# Editing a minibinder against human Protein C10

The target was human Protein C10.

Target sequence: ASASTQPAALSAEQAKVVLAEVIQAFSAPENAVRMDEARDNACNDMGKMLQFVLPVATQIQQEVIKAYGFSCDGEGVLKFARLVKSYEAQDPEIASLSGKLKALFLPPMTLPPHGPAAGGSVAAS

Starting binder sequence: SLAAEVREGFRLIERLRSDPRLARRFARRMGPSDREALLRLMLAHELMSMGGGSPPRQERQFARMIRRFFERIARLPDQ

Predicted complex (target, then binder):
């Protein structure tokens, strides 16, 4: 079954901890700058998001997950994503964190504020 | 038909994961930058399904990127 003898697999609780650390790493000032530059280059385009944003986000994630036995290459990042995905159904906290991770890698595009939402929703004026 | 296009594009990635002959054929044709691009597509494929899925426009753009990548690699010579 999926519970092979490979020690590289993390439990759901361990995966949650690592996932939270990955998300937190994006808040570090130097990483936030790198991500801002990548998003500027992406111009809200899916193709450019994959070309410019995804590689930077991958590098940030690699630095965190390598401490937990994942290889420092694209396969390690992919393996971690698959691990997290495998736990989403059984752990709502992992599902929530997974959404945050997705938004960091693949920010919503072409969805500026809805036209009507900008006109009616904020009472702070 | 929009949903069908998305499913067909996503299935190309799934085929590569599940079909060793296809994977070896692609490996023979890809250089380092192609391998990086494929990895980005594979990662995006995993991410698109997280958090309950993604907006349909984003899925369509991604599916078209997958198809273009597969078409491009298919046209490269074997090495």
């Amino acid at each position: 079954a999926s519970a092979s003898t490979q020690p590289a697999a993390l439990s759901a609780e361990q995966a949650k901890v690592v996932l939270a650390e990955v998300i937190q790493a994006f808040s570090a000032p130097e990483n936030a700058v790198r991500m801002d530059e990548a998003r500027d280059n992406a111009c809200n385009d899916m193709g450019k998001m994959l070309q410019f944003v995804l590689p930077v986000a991958t590098q940030i994630q690699q630095e965190v997950i390598k401490a937990y036995g994942f290889s420092c290459d694209g396969e390690g990042v992919l393996k971690f994503a698959r691990l997290v995905k495998s736990y989403e159904a059984q752990d709502p906290e992992i599902a929530s964190l997974s959404g945050k991770l997705k938004a960091l890698f693949l920010p919503p595009m072409t969805l500026p504020p809805h036209g009507p939402a900008a006109g009616g929703s904020v009472a702070a004026s | 038909s929009l949903a069908a296009e998305v499913r067909e594009g996503f299935r190309l990635i799934e085929r590569l994961r599940s079909d060793p002959r296809l994977a070896r054929r692609f490996a023979r044709r890809m250089g380092p930058s192609d391998r990086e691009a494929l990895l980005r597509l594979m990662l995006a494929h995993e991410l698109m399904s997280m958090g309950g899925g993604s907006p349909p426009r984003q899925e369509r753009q991604f599916a078209r990127m997958i198809r273009r990548f597969f078409e491009r690699i298919a046209r490269l010579p074997d090495q």

Everything said here about structures and binding comes from computational prediction, and none of it was measured.

## Helix 3 and the start of helix 4

The first mutant changed Leu47 to Ala in the binder's helix 3, and predicted binding was weaker. Leucine had lain against the target's Phe105 and Leu106, whereas alanine reached only Phe105. The binder's Glu46 also lost its salt bridge to target Arg82. A methyl group was probably too small to cover this hydrophobic patch. The starting design remained the reference, the best design so far and the basis for further edits.

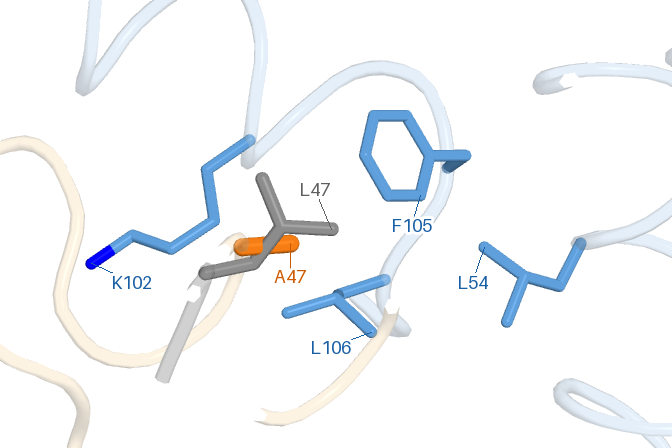
Leu47 to Ala, with the old side chain in gray, the new one in orange, and target Leu54, Lys102, Phe105 and Leu106 in blue. Throughout, dashed lines are the polar contacts of just the one model drawn; some don't hold up in repeat predictions, and the text doesn't count them.

Arg57 to Ser, in binder helix 4, also gave a poorer predicted binder and was dropped. Arginine had only grazed target Thr110, and serine found no lasting partner. Farther away, binder Leu39, Met42 and Met50 lost touch with target Gly74, Leu78 and Ala81, respectively, while other contacts formed. The small local change did not readily explain the result.

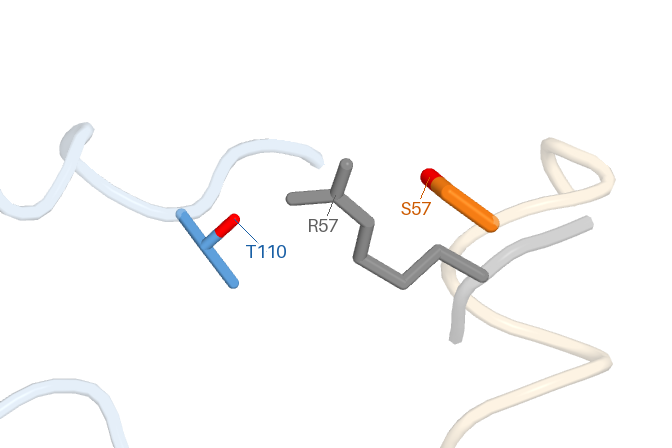
Arg57 to Ser, shown with target Thr110.

## Around the target's Met46 and Leu50

A mutant combining Arg17 to Thr, Ser49 to Lys and Met65 to Leu brought a predicted gain and became the reference. In binder helix 1, Arg17 had held a positive charge near target Arg82, which the neutral threonine merely brushed. In helix 3, Lys49 replaced a hydrogen bond to target Lys85 with a new pairing of like charges. In helix 4, Leu65 kept methionine's contacts with target Met46 and Gly47 but lost Leu50. Binder Met48 also gained a backbone hydrogen bond with target Lys102. Relief of repulsion near Arg82 may have helped, but no single edit could be credited.

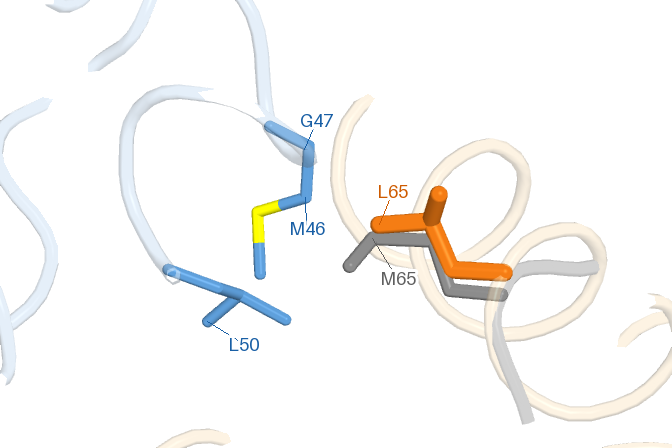
Met65 to Leu beside target Met46, Gly47 and Leu50.

With Leu65 to Ile, computed binding went up slightly, and the edit was carried forward. Isoleucine stayed against target Met46 and exchanged the Gly47 contact for Leu50. It is the same size as leucine but branches closer to the backbone, so the difference probably came from a closer fit to these hydrophobic side chains.

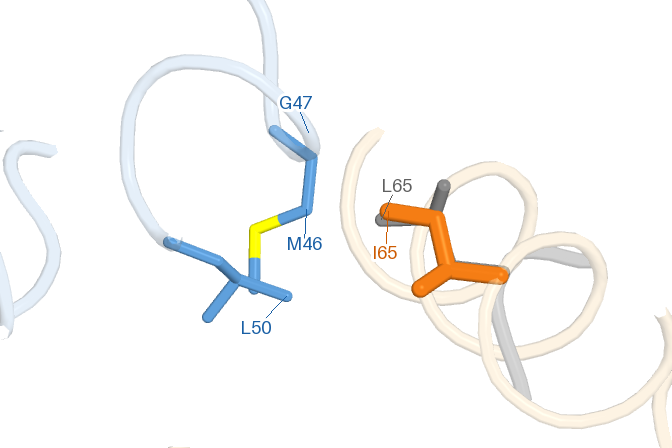
Leu65 to Ile, with the target's Met46, Gly47 and Leu50.

Changing Gln61 to Arg in binder helix 4 weakened predicted binding, so glutamine stayed. It had touched target Met46 and Met109 and formed a hydrogen bond to the Met46 backbone. Arginine kept only the packing against Met46, and nearby binder Gln58 lost its hydrogen bond to the backbone of target Pro107. The longer, charged side chain seemed a poor substitute for a well-placed amide.

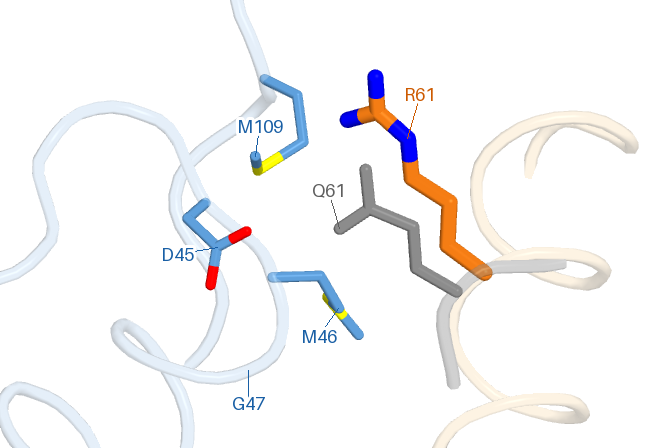
Gln61 to Arg near target Asp45, Met46, Gly47 and Met109.

Together, Gln58 to Leu, Ile65 to Met and Ile66 to Ala, all in binder helix 4, produced a slight predicted loss and were not kept. Leu58 lay against target Met46, Leu106 and Pro107, but its side chain could not make glutamine's hydrogen bond to the Pro107 backbone. Met65 added target Gly47 to the Met46 and Leu50 contacts, and position 66 had no consistent partner before or after. New hydrophobic contacts may have partly offset the missing bond, though the edits' effects could not be separated.

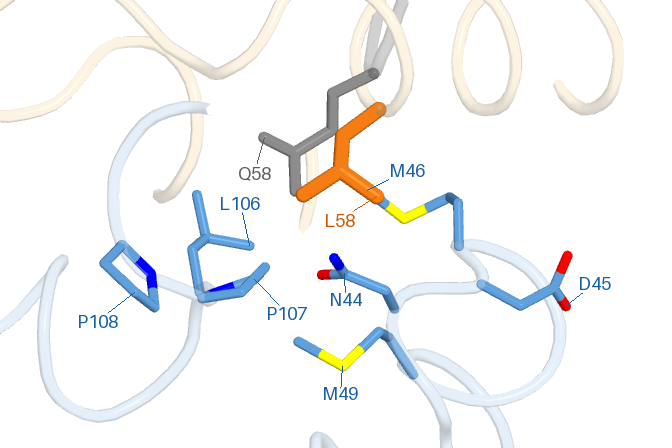
Gln58 to Leu among target residues including Met46, Leu106, Pro107 and Pro108.

## Helix 3 and the target's Leu78 to Lys85 stretch

The mutant carrying Glu46 to Ile, Gln58 to Leu and Ile65 to Met was a poorer predicted binder than the reference, which stood. Binder Glu46 had formed salt bridges with target Arg82 and Lys85. Isoleucine touched both, along with Leu78 and Ala81, but offered no opposing charge. Binder Leu58 met target Met46 and Met109 without the bond to Pro107, and Met65 again added target Gly47. Trading polar partners for nonpolar contact was a plausible cause, although no edit was isolated.

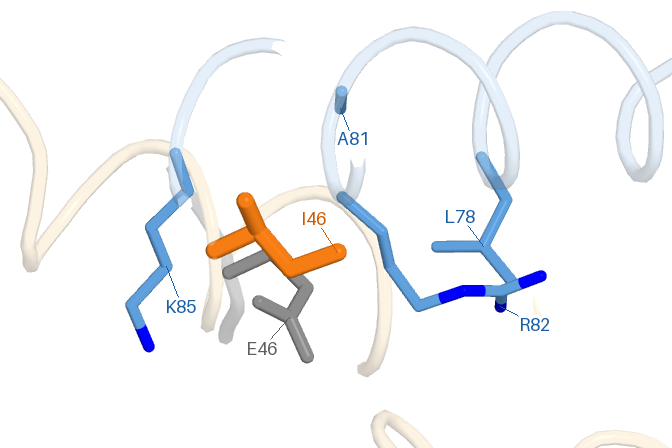
Glu46 to Ile, with target Leu78, Ala81, Arg82 and Lys85.

When Glu46 to Ser, Leu47 to Tyr and Ile65 to Tyr were combined, computed binding went down sharply, and all were discarded. Ser46 lost the salt bridges and only skimmed target Leu78 and Ala81. Tyr47 kept target Phe105 but left Leu106, reaching Val77, Ala81 and Leu101 and hydrogen bonding to the target's Gln61. Tyr65 touched target Gly47 as well as Met46 and Leu50. Binder Leu39, Arg40 and Leu43 each lost some packing, suggesting that added bulk and lost charge pairing had together unsettled helix 3.

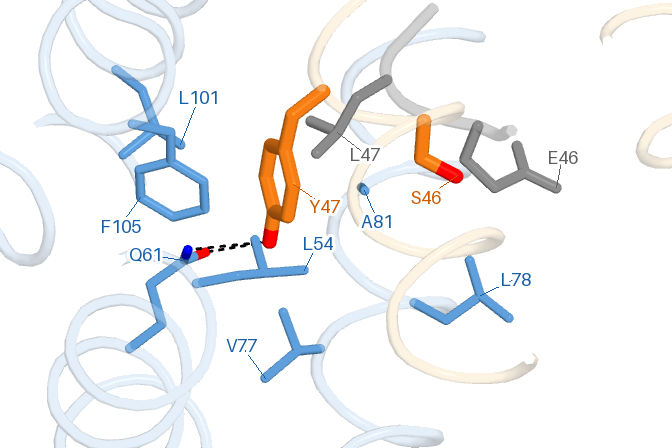
Leu47 to Tyr and Glu46 to Ser, with target residues including Gln61, Val77, Leu78, Ala81, Leu101 and Phe105.

## Position 57 and the target loop around Met109

Arg57 to Ala left predicted binding about the same, and the reference kept arginine. That side chain had made only glancing contact with target Met109, and alanine was similarly peripheral to Met109 and Leu111. Contacts shifted elsewhere, including loss of the salt bridge from binder Glu46 to target Lys85, with no clear net effect. Arginine appeared to contribute little, so its removal alone was unlikely to explain the earlier serine result.

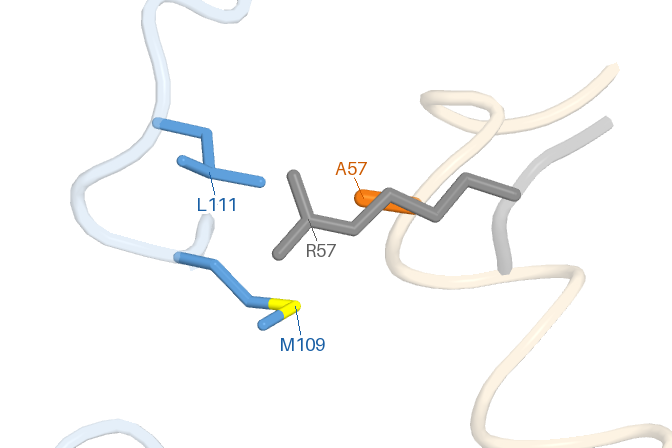
Arg57 to Ala beside target Met109 and Leu111.

Arg57 to Trp made a slightly better predicted binder, which became the reference. Where arginine had hardly reached the target loop, the broad indole ring rested along Met109, Thr110, Leu111 and Pro112. Binder Gln58 also gained a hydrogen bond to the backbone of target Met109. An aromatic face probably suited this largely nonpolar stretch.

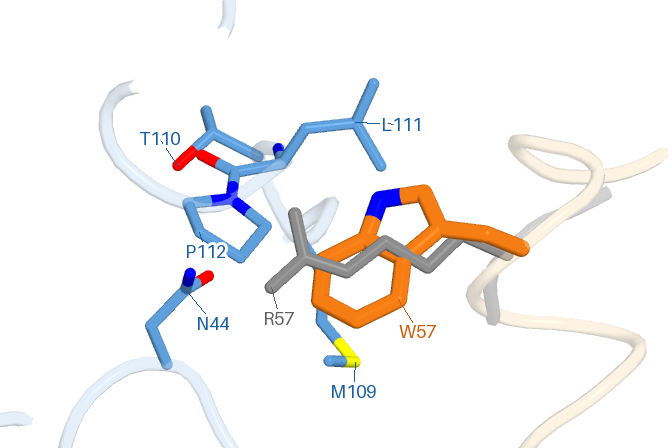
Arg57 to Trp, with target Asn44, Met109, Thr110, Leu111 and Pro112.

After the edit Trp57 to Glu, computed binding was essentially unchanged, and the reference stayed as it was. Of the ring's partners, glutamate retained only target Leu111, and the bond from binder Gln58 to target Met109 disappeared. Binder Leu39 picked up target Leu78. The contacts did not explain why so much could be lost at so little cost.

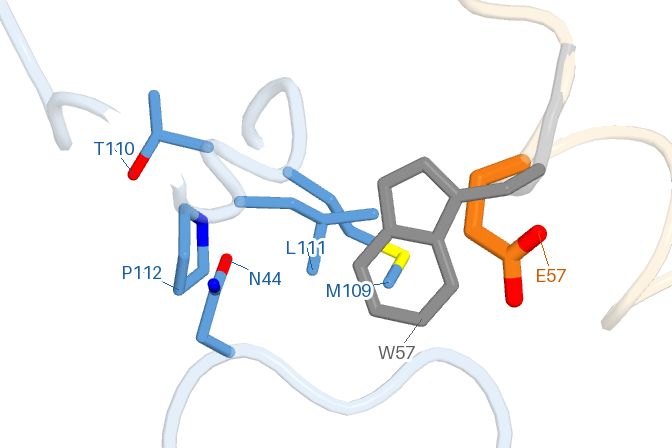
Trp57 to Glu near target Asn44 and the loop from Met109 to Pro112.

A slight predicted gain followed from Trp57 to Phe, and this mutant became the reference. Phenylalanine kept target Met109 and Leu111 while giving up Thr110 and Pro112. The smaller ring may have fitted the methionine and leucine more neatly. Across the variants at this position, touching more of the loop was an unreliable guide to the outcome.

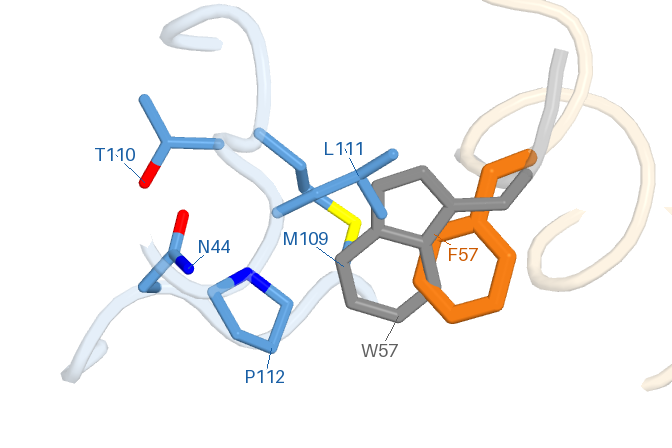
Trp57 to Phe, shown with the target's Asn44, Met109, Thr110, Leu111 and Pro112.

## Helix 4 and the binder loop leading into it

Ile65 to Met, on its own, made predicted binding weaker and was not adopted. Methionine preserved the contacts with target Met46 and Leu50 and added Gly47. On helix 3, however, binder Arg40 lost target Pro55, Leu43 lost target Leu78, and Glu46 lost its salt bridge to target Lys85. The longer, more flexible side chain may have altered how the whole binder sat.

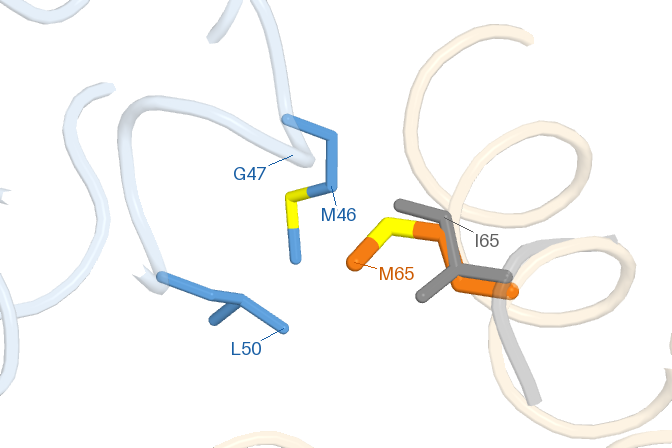
Ile65 to Met beside target Met46, Gly47 and Leu50.

Combining Glu46 to Ile, Gln61 to Arg and Ile66 to Ala caused a large predicted loss, and the mutant was set aside. In the reference, Glu46 had paired with target Arg82 and Lys85, Gln61 had touched target Met46 and Met109, and Ile66 had lacked a stable target partner. The mutant could not be placed reliably on the target, so its contacts were unknown. Arg61 had already been unfavorable alone, and removing the negative charge may have compounded that.

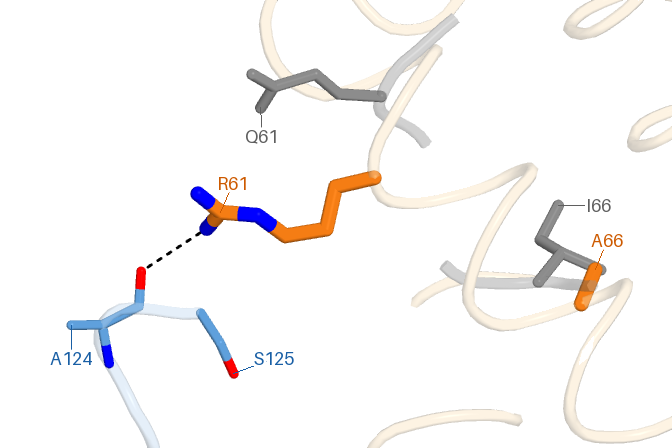
Gln61 to Arg and Ile66 to Ala, with the old binder laid onto the new pose and target Ala124 and Ser125 drawn.

Computed binding went down with Ile65 to Phe, so isoleucine was retained. The ring touched target Gly47 and Leu50 but lost Met46, and binder Leu39 and Met42 parted from target Glu75 and Leu78, respectively. As with methionine and leucine, hydrophobicity alone seemed insufficient to reproduce the fit of isoleucine.

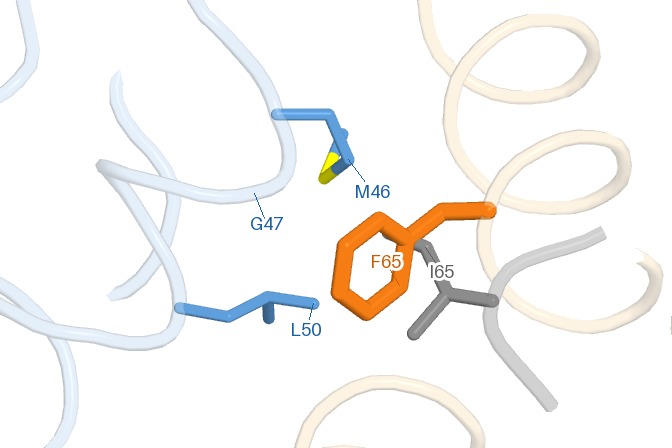
Ile65 to Phe, with target Met46, Gly47 and Leu50.

The mutant with Gly53 to Tyr, Ser54 to Tyr and Ile65 to Trp was a far poorer predicted binder and was dropped. In the binder's loop, the Gly53 backbone and Ser54 had both hydrogen bonded to target Lys102, while Ile65 in helix 4 had rested on target Met46 and Leu50. No trustworthy arrangement of the new complex emerged. Tyrosines could have distorted a turn that relied on small residues, or tryptophan could have crowded its site, but there were no contacts to distinguish these possibilities.

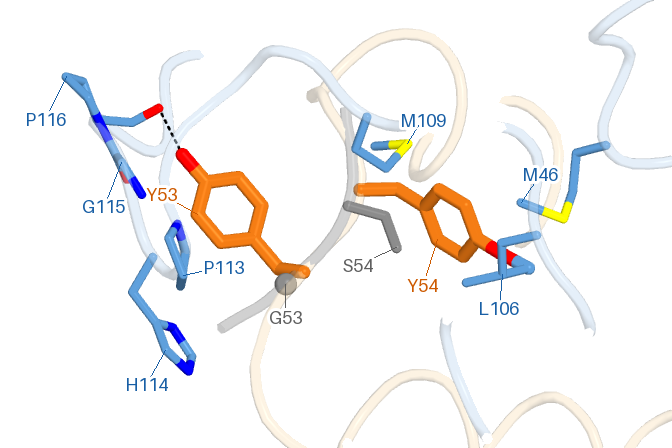
Gly53 to Tyr and Ser54 to Tyr, with the old binder overlaid on the new pose and target Met46, Leu106, Met109 and Pro113 to Pro116 drawn.

With Gln58 to Leu alone, predicted binding was much weaker, and the reference was kept. Glutamine had nestled against target Met46, Pro108 and Met109 and hydrogen bonded to the backbones of Pro107 and Met109. Leucine touched only target Leu106 and Met109 and made neither bond. Binder Leu43 and Leu47 also lost target Phe105 and Leu106, respectively. The amide probably anchored the target loop in a way that a hydrocarbon could not. Earlier mutants containing this edit had suffered less, so its cost apparently depended on the surrounding sequence.

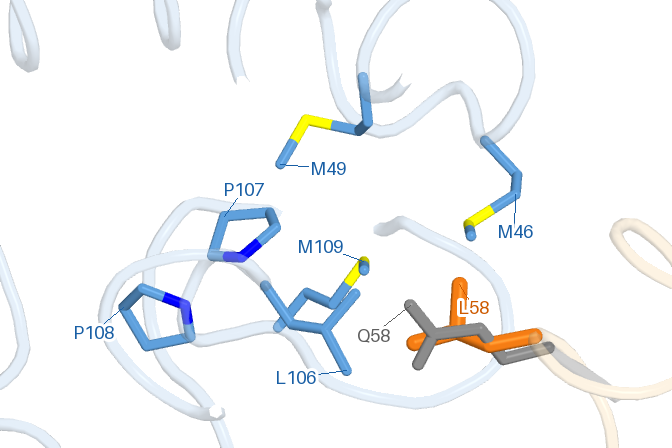
Gln58 to Leu among target Met46, Met49, Leu106, Pro107, Pro108 and Met109.

## The interface as a whole

The best design carried Arg17 to Thr, Ser49 to Lys, Arg57 to Phe and Met65 to Ile. It was a far better predicted binder than the starting design, and its interface was modelled with confidence.

Final binder sequence: SLAAEVREGFRLIERLTSDPRLARRFARRMGPSDREALLRLMLAHELMKMGGGSPPFQERQFARIIRRFFERIARLPDQ

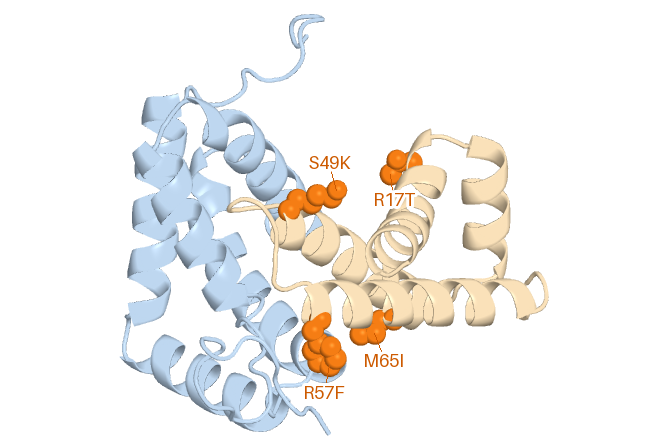
The final complex, with the target in pale blue, the binder in pale orange and the side chains that differ from the start as orange spheres.

On binder helix 3, the predictions favored a hydrophobic face with an acidic residue beside it. Leu47 covered target Phe105 and Leu106 better than alanine did, and Glu46 paired with target Arg82 and Lys85. Every mutant lacking that glutamate fared worse, though each carried other edits. Binder Leu39, Arg40, Met42 and Leu43 supplied much of the remaining contact but were never varied. Thr17 and Lys49 arrived together, leaving their separate worth unknown. In the binder's loop, the favored designs kept the small Gly53 and Ser54 bonded to target Lys102.

On binder helix 4, the predictions favored glutamine at position 58 for hydrogen bonds to the target backbone, glutamine at 61 beside target Met46, and compact isoleucine at 65, which joined Phe62 against target Met46 and Leu50. Position 57 was more tolerant, with a slight preference for phenylalanine against target Met109 and Leu111. The choices to avoid were alanine at 47, serine at 57, arginine at 61, longer or aromatic side chains at 65 and, most clearly among the single edits, leucine in place of Gln58.